# Side-chain swaps in a minibinder against a bacterial cytoplasmic protein

The target is a bacterial cytoplasmic protein, or possibly one domain of it: MKKLVGTVTEEEKIEIQTLFERRNGLNELAKIVTIDNEALYEKLVKDLGETGRKFQNWWDCMANQYQWEKSENGSWEINFSTNEIYLVYEN

The starting design is a minibinder of 66 residues: SPEEAAITLLYSILQYILDNKLSAEEMRDIRDFLKGQYEYWKNRNKSIAFMADFIIDVLEEALRAQ

Folding the sequences together gives this model.
């Protein structure tokens, strides 16, 4: 089940979409980086961790700012084309 | 597809950097090539641009260490 619960500004959408795309790019590189190259592995893990923290922080900040409807078993999704926020939950 | 070819190229470049001891000149040449890749992809597919950006940062750190 998906329910429209809000929208975000274009600037807010660009911020989260950029973080999403950075995470995707770093995950592609992670497919070939091994622990055998300790310095490179640590650098990648650090960048992924910082990107992931900023990603989660964006959701936390937006949910606090906009006070979207929430559900115990639900989560929020964004449509990057429309800037719409949906509550996704199980019946 | 052009995106799949770019991703494969970036994998190959990173693997080459990992498998070889590069001179400062070689590192700068690869970095400059990757900056071109970043500029091309930043408005077409940002995920690919960020792959290039990460590898550029790896090379710049290595260059600073010399």
């Amino acid at each position: 089940m998906k329910k429209l619960v809000g929208t975000v500004t274009e600037e807010e959408k660009i911020e989260i979409q950029t973080l999403f795309e950075r995470r995707n790019g770093l995950n592609e590189l992670a497919k070939i980086v091994t622990i055998d190259n300790e310095a490179l592995y640590e650098k990648l893990v650090k960048d992924l961790g910082e990107t992931g923290r900023k990603f989660q922080n964006w959701w936390d900040c937006m949910a606090n700012q906009y006070q979207w409807e929430k559900s115990e078993n639900g989560s929020w999704e964004i449509n990057f084309s429309t800037n719409e926020i949906y509550l996704v939950y199980e019946n | 597809s052009p995106e799949e070819a770019a991703i494969t190229l970036l994998y190959s470049i990173l693997q080459y950097i990992l498998d070889n001891k590069l001179s400062a000149e070689e590192m700068r040449d690869i970095r400059d090539f990757l900056k071109g890749q970043y500029e091309y992809w930043k408005n077409r597919n940002k995920s690919i641009a960020f792959m290039a950006d990460f590898i550029i940062d790896v090379l710049e750190e290595a260059l600073r260490a010399q």

The site is largely helical. Target residues L26, L29, I32, L40 and L44 form a hydrophobic patch, accompanied by the charged E21, R22, E28 and K43, and the binder meets this surface with its first and third helices. All structures and binding changes described here are computed, not measured in the laboratory. Each variant makes one swap in the binder and is compared with the baseline, the best design up to that point.

## F54M

Binder F54, on helix 3, lies against target L26, L29, L40, K43 and L44. Swapping in methionine is predicted to leave a far weaker binder, so the starting design remains the baseline. The variant cannot be placed reliably on the target, and its contacts are unknown. A thin, flexible chain may be a poor substitute for a broad ring among these leucines.

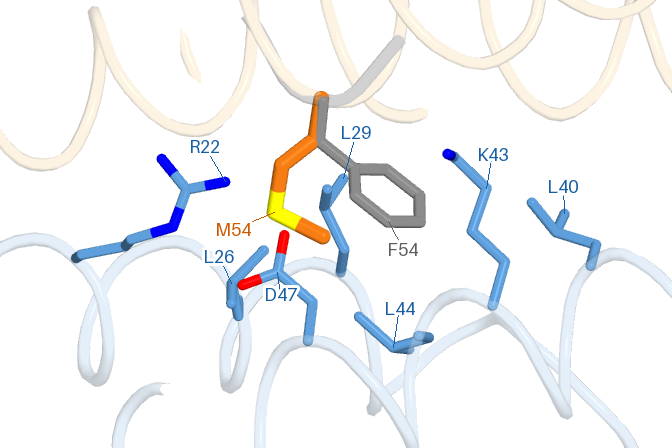
F54M laid onto the earlier design's pose, with the old side chain in gray, the new one in orange and target residues, including L26, L29, L40 and L44, in blue. In every panel, a dashed line is a polar contact in that particular model; only those that persist from model to model count as bonds in the text.

## F54L

Leucine takes the place of the same phenylalanine amid the target's leucines. The predicted consequence is much worse binding, and F54 stays. Again no trustworthy arrangement of the complex emerges. Since leucine is also strongly nonpolar, hydrophobicity alone appears insufficient here.

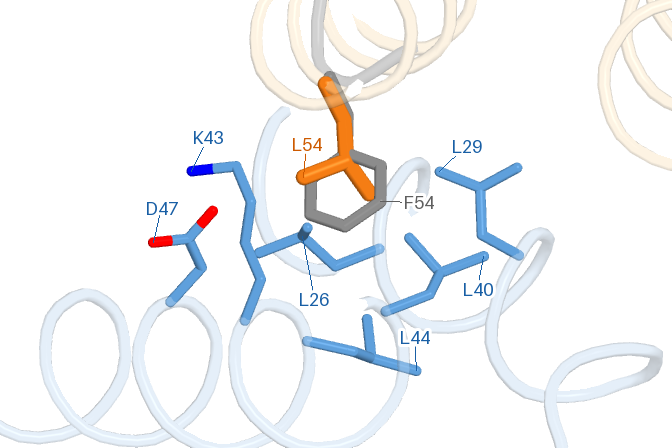
F54L among target L26, L29, L40, K43, L44 and D47.

## K46Q

Binder K46, on helix 3, rests against target E21. With glutamine here, predicted affinity is improved, and K46Q enters the baseline.

Q46 still touches target E21. Elsewhere, binder S47 reaches target N24, while binder L18 loses target N37 and binder V58 loses target L40. The lysine had no modelled salt bridge to give up, which may make a neutral side chain easy to accept, but the contacts do not clearly explain the gain.

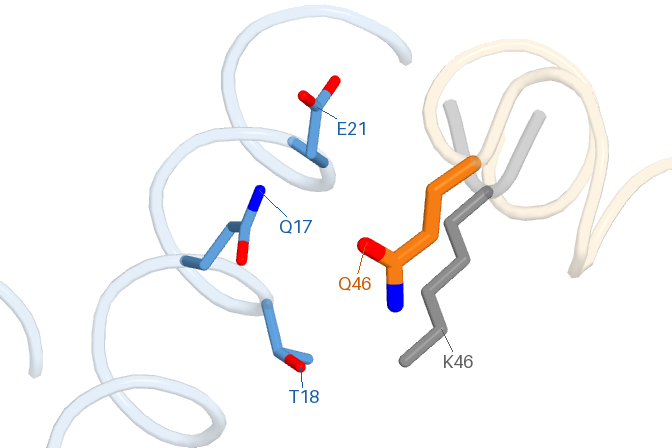
K46Q beside target Q17, T18 and E21.

## F54I

This swap puts a β-branched isoleucine where binder F54 meets the target's leucine patch and K43. F54I is likely a large setback and is not carried forward. There is no dependable placement to inspect, but isoleucine plausibly lacks the reach to span the patch.

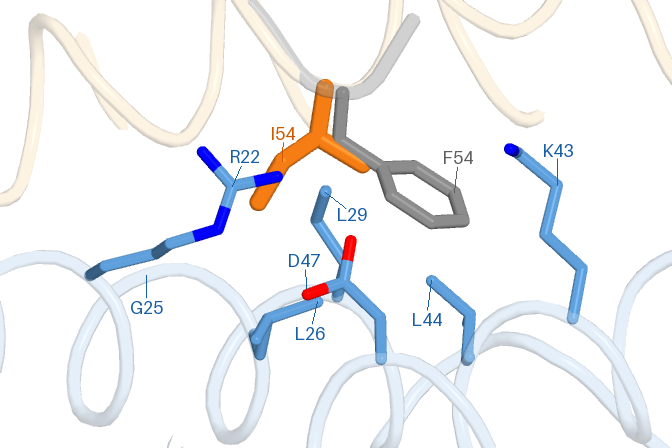
F54I with nearby target residues, including L26, L29, K43 and L44.

## F50S

Binder F50, one helical turn before F54, covers target T18, E21 and R22. Swapping in serine is expected to weaken binding, so the baseline keeps F50.

S50 touches only target R22. Binder Q46 gains a hydrogen bond to target T18, and binder S47 parts from target N24. The ring probably supplies a surface for the nonpolar portions of these polar target side chains, which serine is too small to provide.

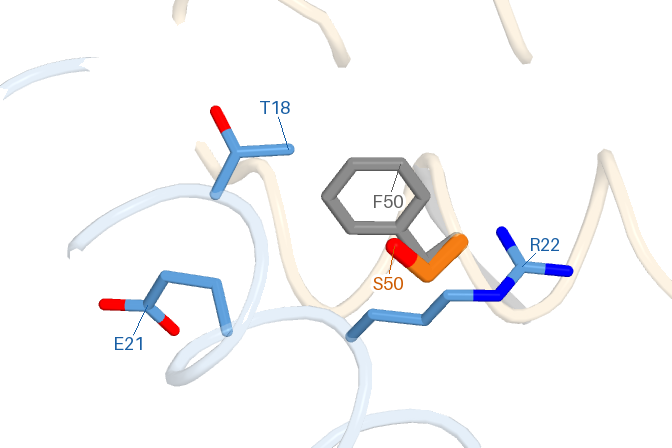
F50S facing target T18, E21 and R22.

## L18I

Binder L18, on helix 1, contacts target L40 and is here exchanged for its isomer, isoleucine. Computed binding improves greatly, and L18I joins K46Q in the baseline.

I18 keeps the same partner, and the new contacts arise on helix 3, where binder I55 meets target L29 and binder V58 regains target L40. Moving the branch point may let the binder's helices settle more closely onto the hydrophobic patch. A conservative swap can thus matter well beyond its own contacts.

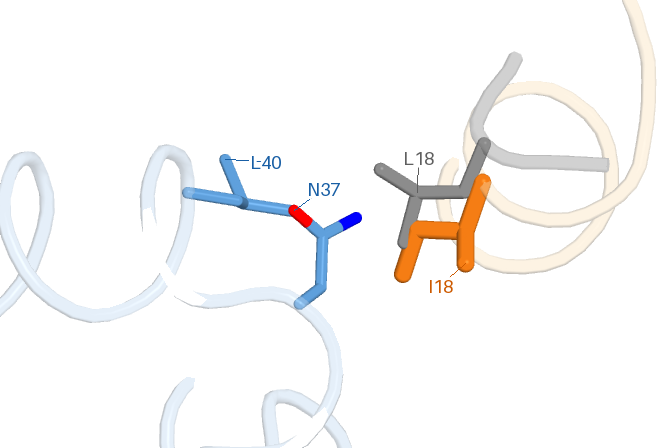
L18I near target N37 and L40.

## Q15M

Binder Q15, on helix 1, only grazes target I32. Predicted affinity with methionine is essentially unaltered, and Q15 is retained. M15 does make fuller contact with that isoleucine, as suits a nonpolar side chain, but the extra packing seems to add little.

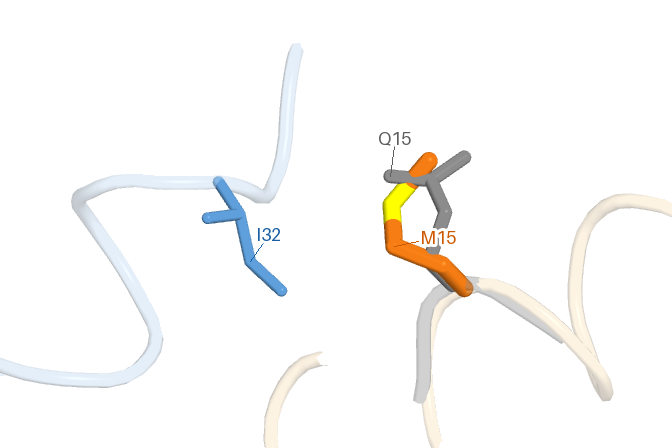
Q15M next to target I32.

## F50W

Tryptophan enlarges the ring with which binder F50 covers target T18, E21 and R22. F50W is likely a wash, and the baseline stands.

W50 touches the same residues, while binder D57 comes close to the similarly charged target D47. Taken with the serine variant, this suggests that the surface rewards a bulky side chain and that phenylalanine is already large enough.

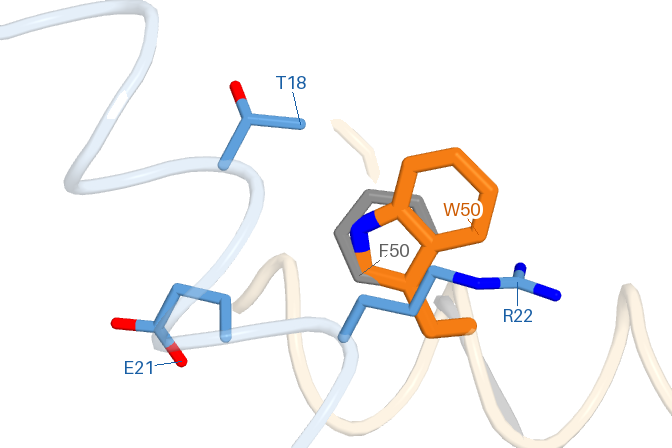
F50W facing target T18, E21 and R22.

## M51H

Binder M51, on helix 3, lies across target G25, E28 and L29. Swapping in histidine is predicted to give a much weaker binder, so M51 stays. The modelled complex is too uncertain to yield contacts. Glycine leaves a shallow space on a helix, and flexible, nonpolar methionine may fit over target G25 in a way that a rigid, polar ring cannot.

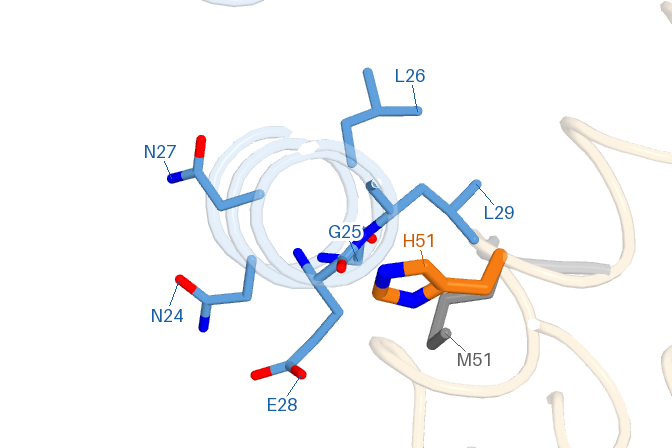
M51H laid onto the earlier design's pose, with target residues including G25, E28 and L29.

## Y11K

Binder Y11, on helix 1, touches target E28 and I32 and forms hydrogen bonds to both the side chain and the backbone of E28. With lysine in its place, modelled binding improves, and the baseline becomes K46Q/L18I/Y11K.

K11 forms a salt bridge with target E28 and stays against target I32, while binder I7 also comes into contact with E28. The charge pair probably outweighs both the loss of tyrosine's hydrogen bonds and the nearness of the positive target K31.

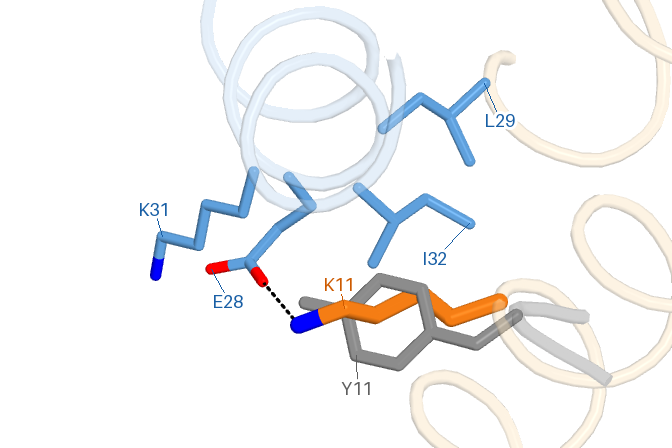
Y11K with target E28, L29, K31 and I32.

## I7R

Binder I7, on helix 1, now leans on target E28. Expected affinity for I7R is about the same, and the swap is not kept. R7 touches the glutamate without forming a salt bridge, so an opposite charge placed nearby need not produce a pairing.

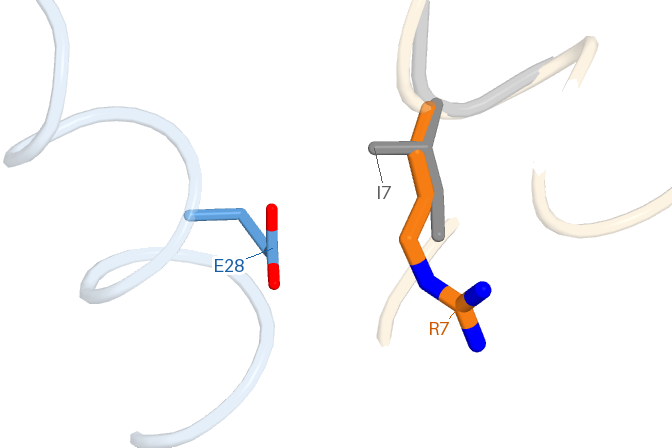
I7R beside target E28.

## F54I revisited

Isoleucine is tried at binder position 54 of the current baseline, where phenylalanine still contacts target L26, L29, L40, K43 and L44. It is likely a severe setback here too, and F54 remains.

This time the contacts can be read, and I54 reaches only target L26 and L29. The salt bridge from binder D53 to target R22 disappears, as do the contacts of binder I7 with target E28 and binder V58 with target L40. This supports the inference that isoleucine cannot span the patch and that the surrounding interface loosens as a result.

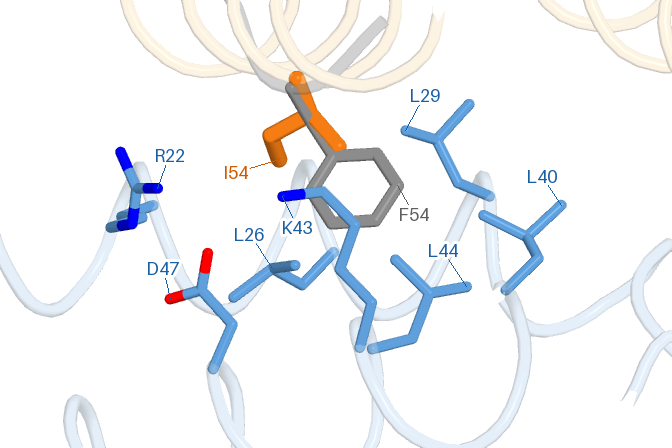
F54I with target residues including R22, L26, L29, L40 and L44.

## Q46L

Binder Q46 sits against target E21. Swapping in leucine is predicted to leave an about equally good binder, and the baseline keeps glutamine. L46 maintains the contact, which suggests that the amide group is dispensable.

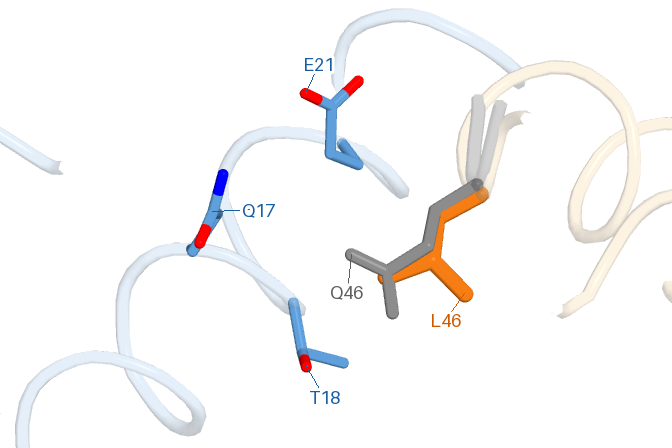
Q46L beside target Q17, T18 and E21.

## F54Y

Tyrosine adds a hydroxyl to the ring that binder F54 sets among the target's leucines and K43. Predicted binding worsens sharply, and the variant is set aside.

Y54 forms hydrogen bonds to target D47 and the backbone of target L44 but no longer touches target L40. Binder D53 loses its salt bridge to target R22, and binder I55 and D57 lose their packing against target L29 and K43, respectively. Accommodating the hydroxyl probably shifts the ring, at a cost the new hydrogen bonds do not repay.

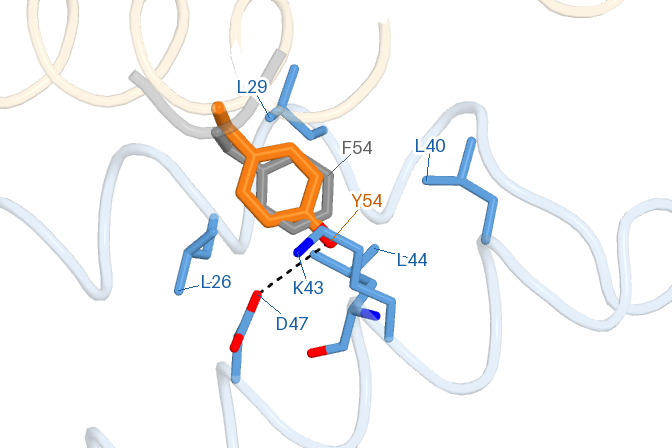
F54Y among target L26, L29, L40, K43, L44 and D47.

## Q46I

Isoleucine replaces binder Q46, the neighbour of target E21. Predicted affinity is compromised, so Q46 stays.

I46 still touches that glutamate, and binder S47 gains a hydrogen bond to its backbone, so the contacts do not account for the decline. Because leucine is tolerated, β-branching, which helices generally disfavor, is a more plausible cause than hydrophobicity.

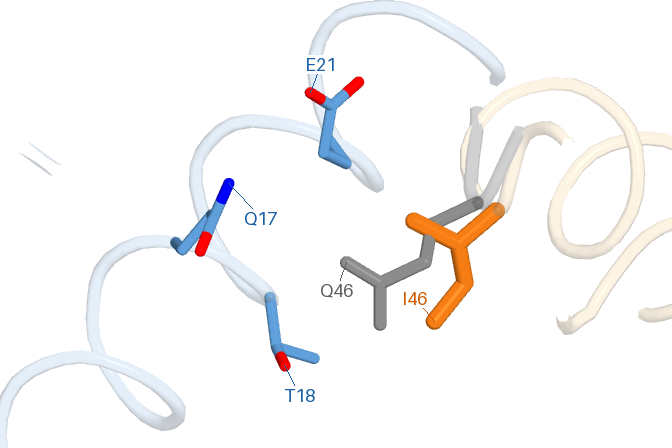
Q46I beside target Q17, T18 and E21.

## E61D

Binder E61, on helix 3, forms a salt bridge with target K43. Shortening it to aspartate is likely a wash, and the baseline is unchanged.

D61 preserves the bridge, while binder Q46 gains a hydrogen bond to target T18 and binder I7 leaves target E28. The flexible target lysine can apparently reach either acid.

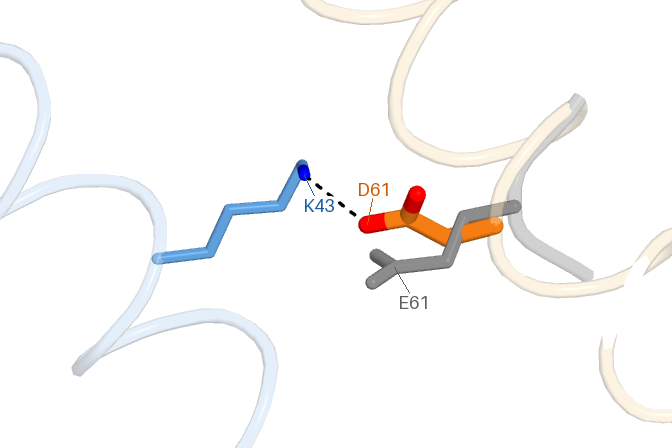
E61D opposite target K43.

## K11R

Binder K11 pairs with target E28, touches target I32 and lies near target K31. Swapping in arginine is expected to leave binding about as strong, and lysine is retained.

R11 keeps both the salt bridge and the like-charged neighbour. It rests against target E28 instead of I32, which binder Q15 now contacts. The two basic residues seem to do much the same job.

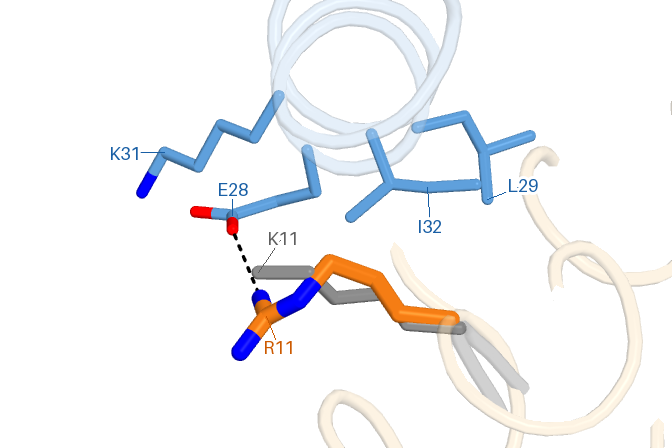
K11R with target E28, L29, K31 and I32.

## Q46R

Arginine returns a positive charge to binder position 46, where glutamine touches target E21. Computed binding holds, and the swap is not adopted.

R46 contacts target T18 and E21 and forms a hydrogen bond to T18, while binder S47 gains one to the backbone of target E21. These additions bring no evident benefit. Since arginine matches glutamine, the earlier gain from K46Q is hard to attribute simply to removing a charge.

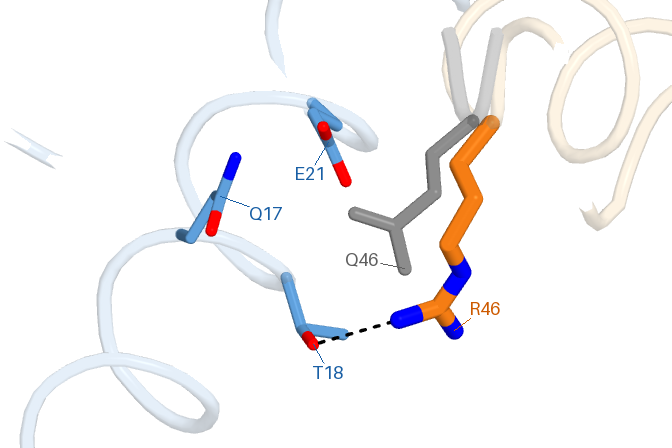
Q46R beside target Q17, T18 and E21.

## The resulting design and the target's preferences

The best design carries K46Q/L18I/Y11K and is predicted to bind far better than the start, with a confidently modelled interface.

Its sequence is: SPEEAAITLLKSILQYIIDNKLSAEEMRDIRDFLKGQYEYWKNRNQSIAFMADFIIDVLEEALRAQ

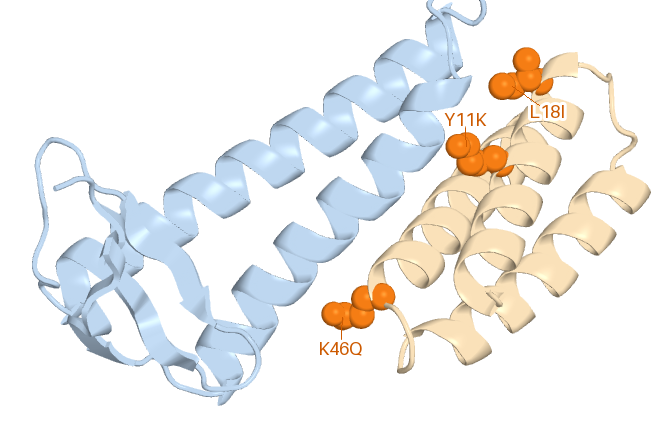
The whole final complex, with the target in pale blue, the binder in pale orange and the side chains changed by K46Q/L18I/Y11K as orange spheres.

Above all, the predictions favor phenylalanine at binder position 54, spanning the target's leucine patch. Beside it they favor methionine at 51, over target G25, and an aromatic ring at 50, across target T18, E21 and R22. Isoleucine is preferred to leucine at binder position 18, and binder L14, I55 and V58 complete the modelled hydrophobic face.

Around this core, the predictions favor lysine or arginine at binder position 11 to pair with target E28, and accept either acid at 61 opposite target K43. Binder D53 and D57 also form salt bridges, to target R22 and K43 respectively, although neither is varied here. Binder position 46 takes glutamine, leucine or arginine about equally well, while methionine at 15 and arginine at 7 offer no clear advantage.

The choices to avoid in the binder, on these predictions, are methionine, leucine, isoleucine or tyrosine at 54, histidine at 51, serine at 50, and lysine or isoleucine at 46. Close coverage of the target's hydrophobic patch appears to be worth more than hydrogen bonds gained at its expense.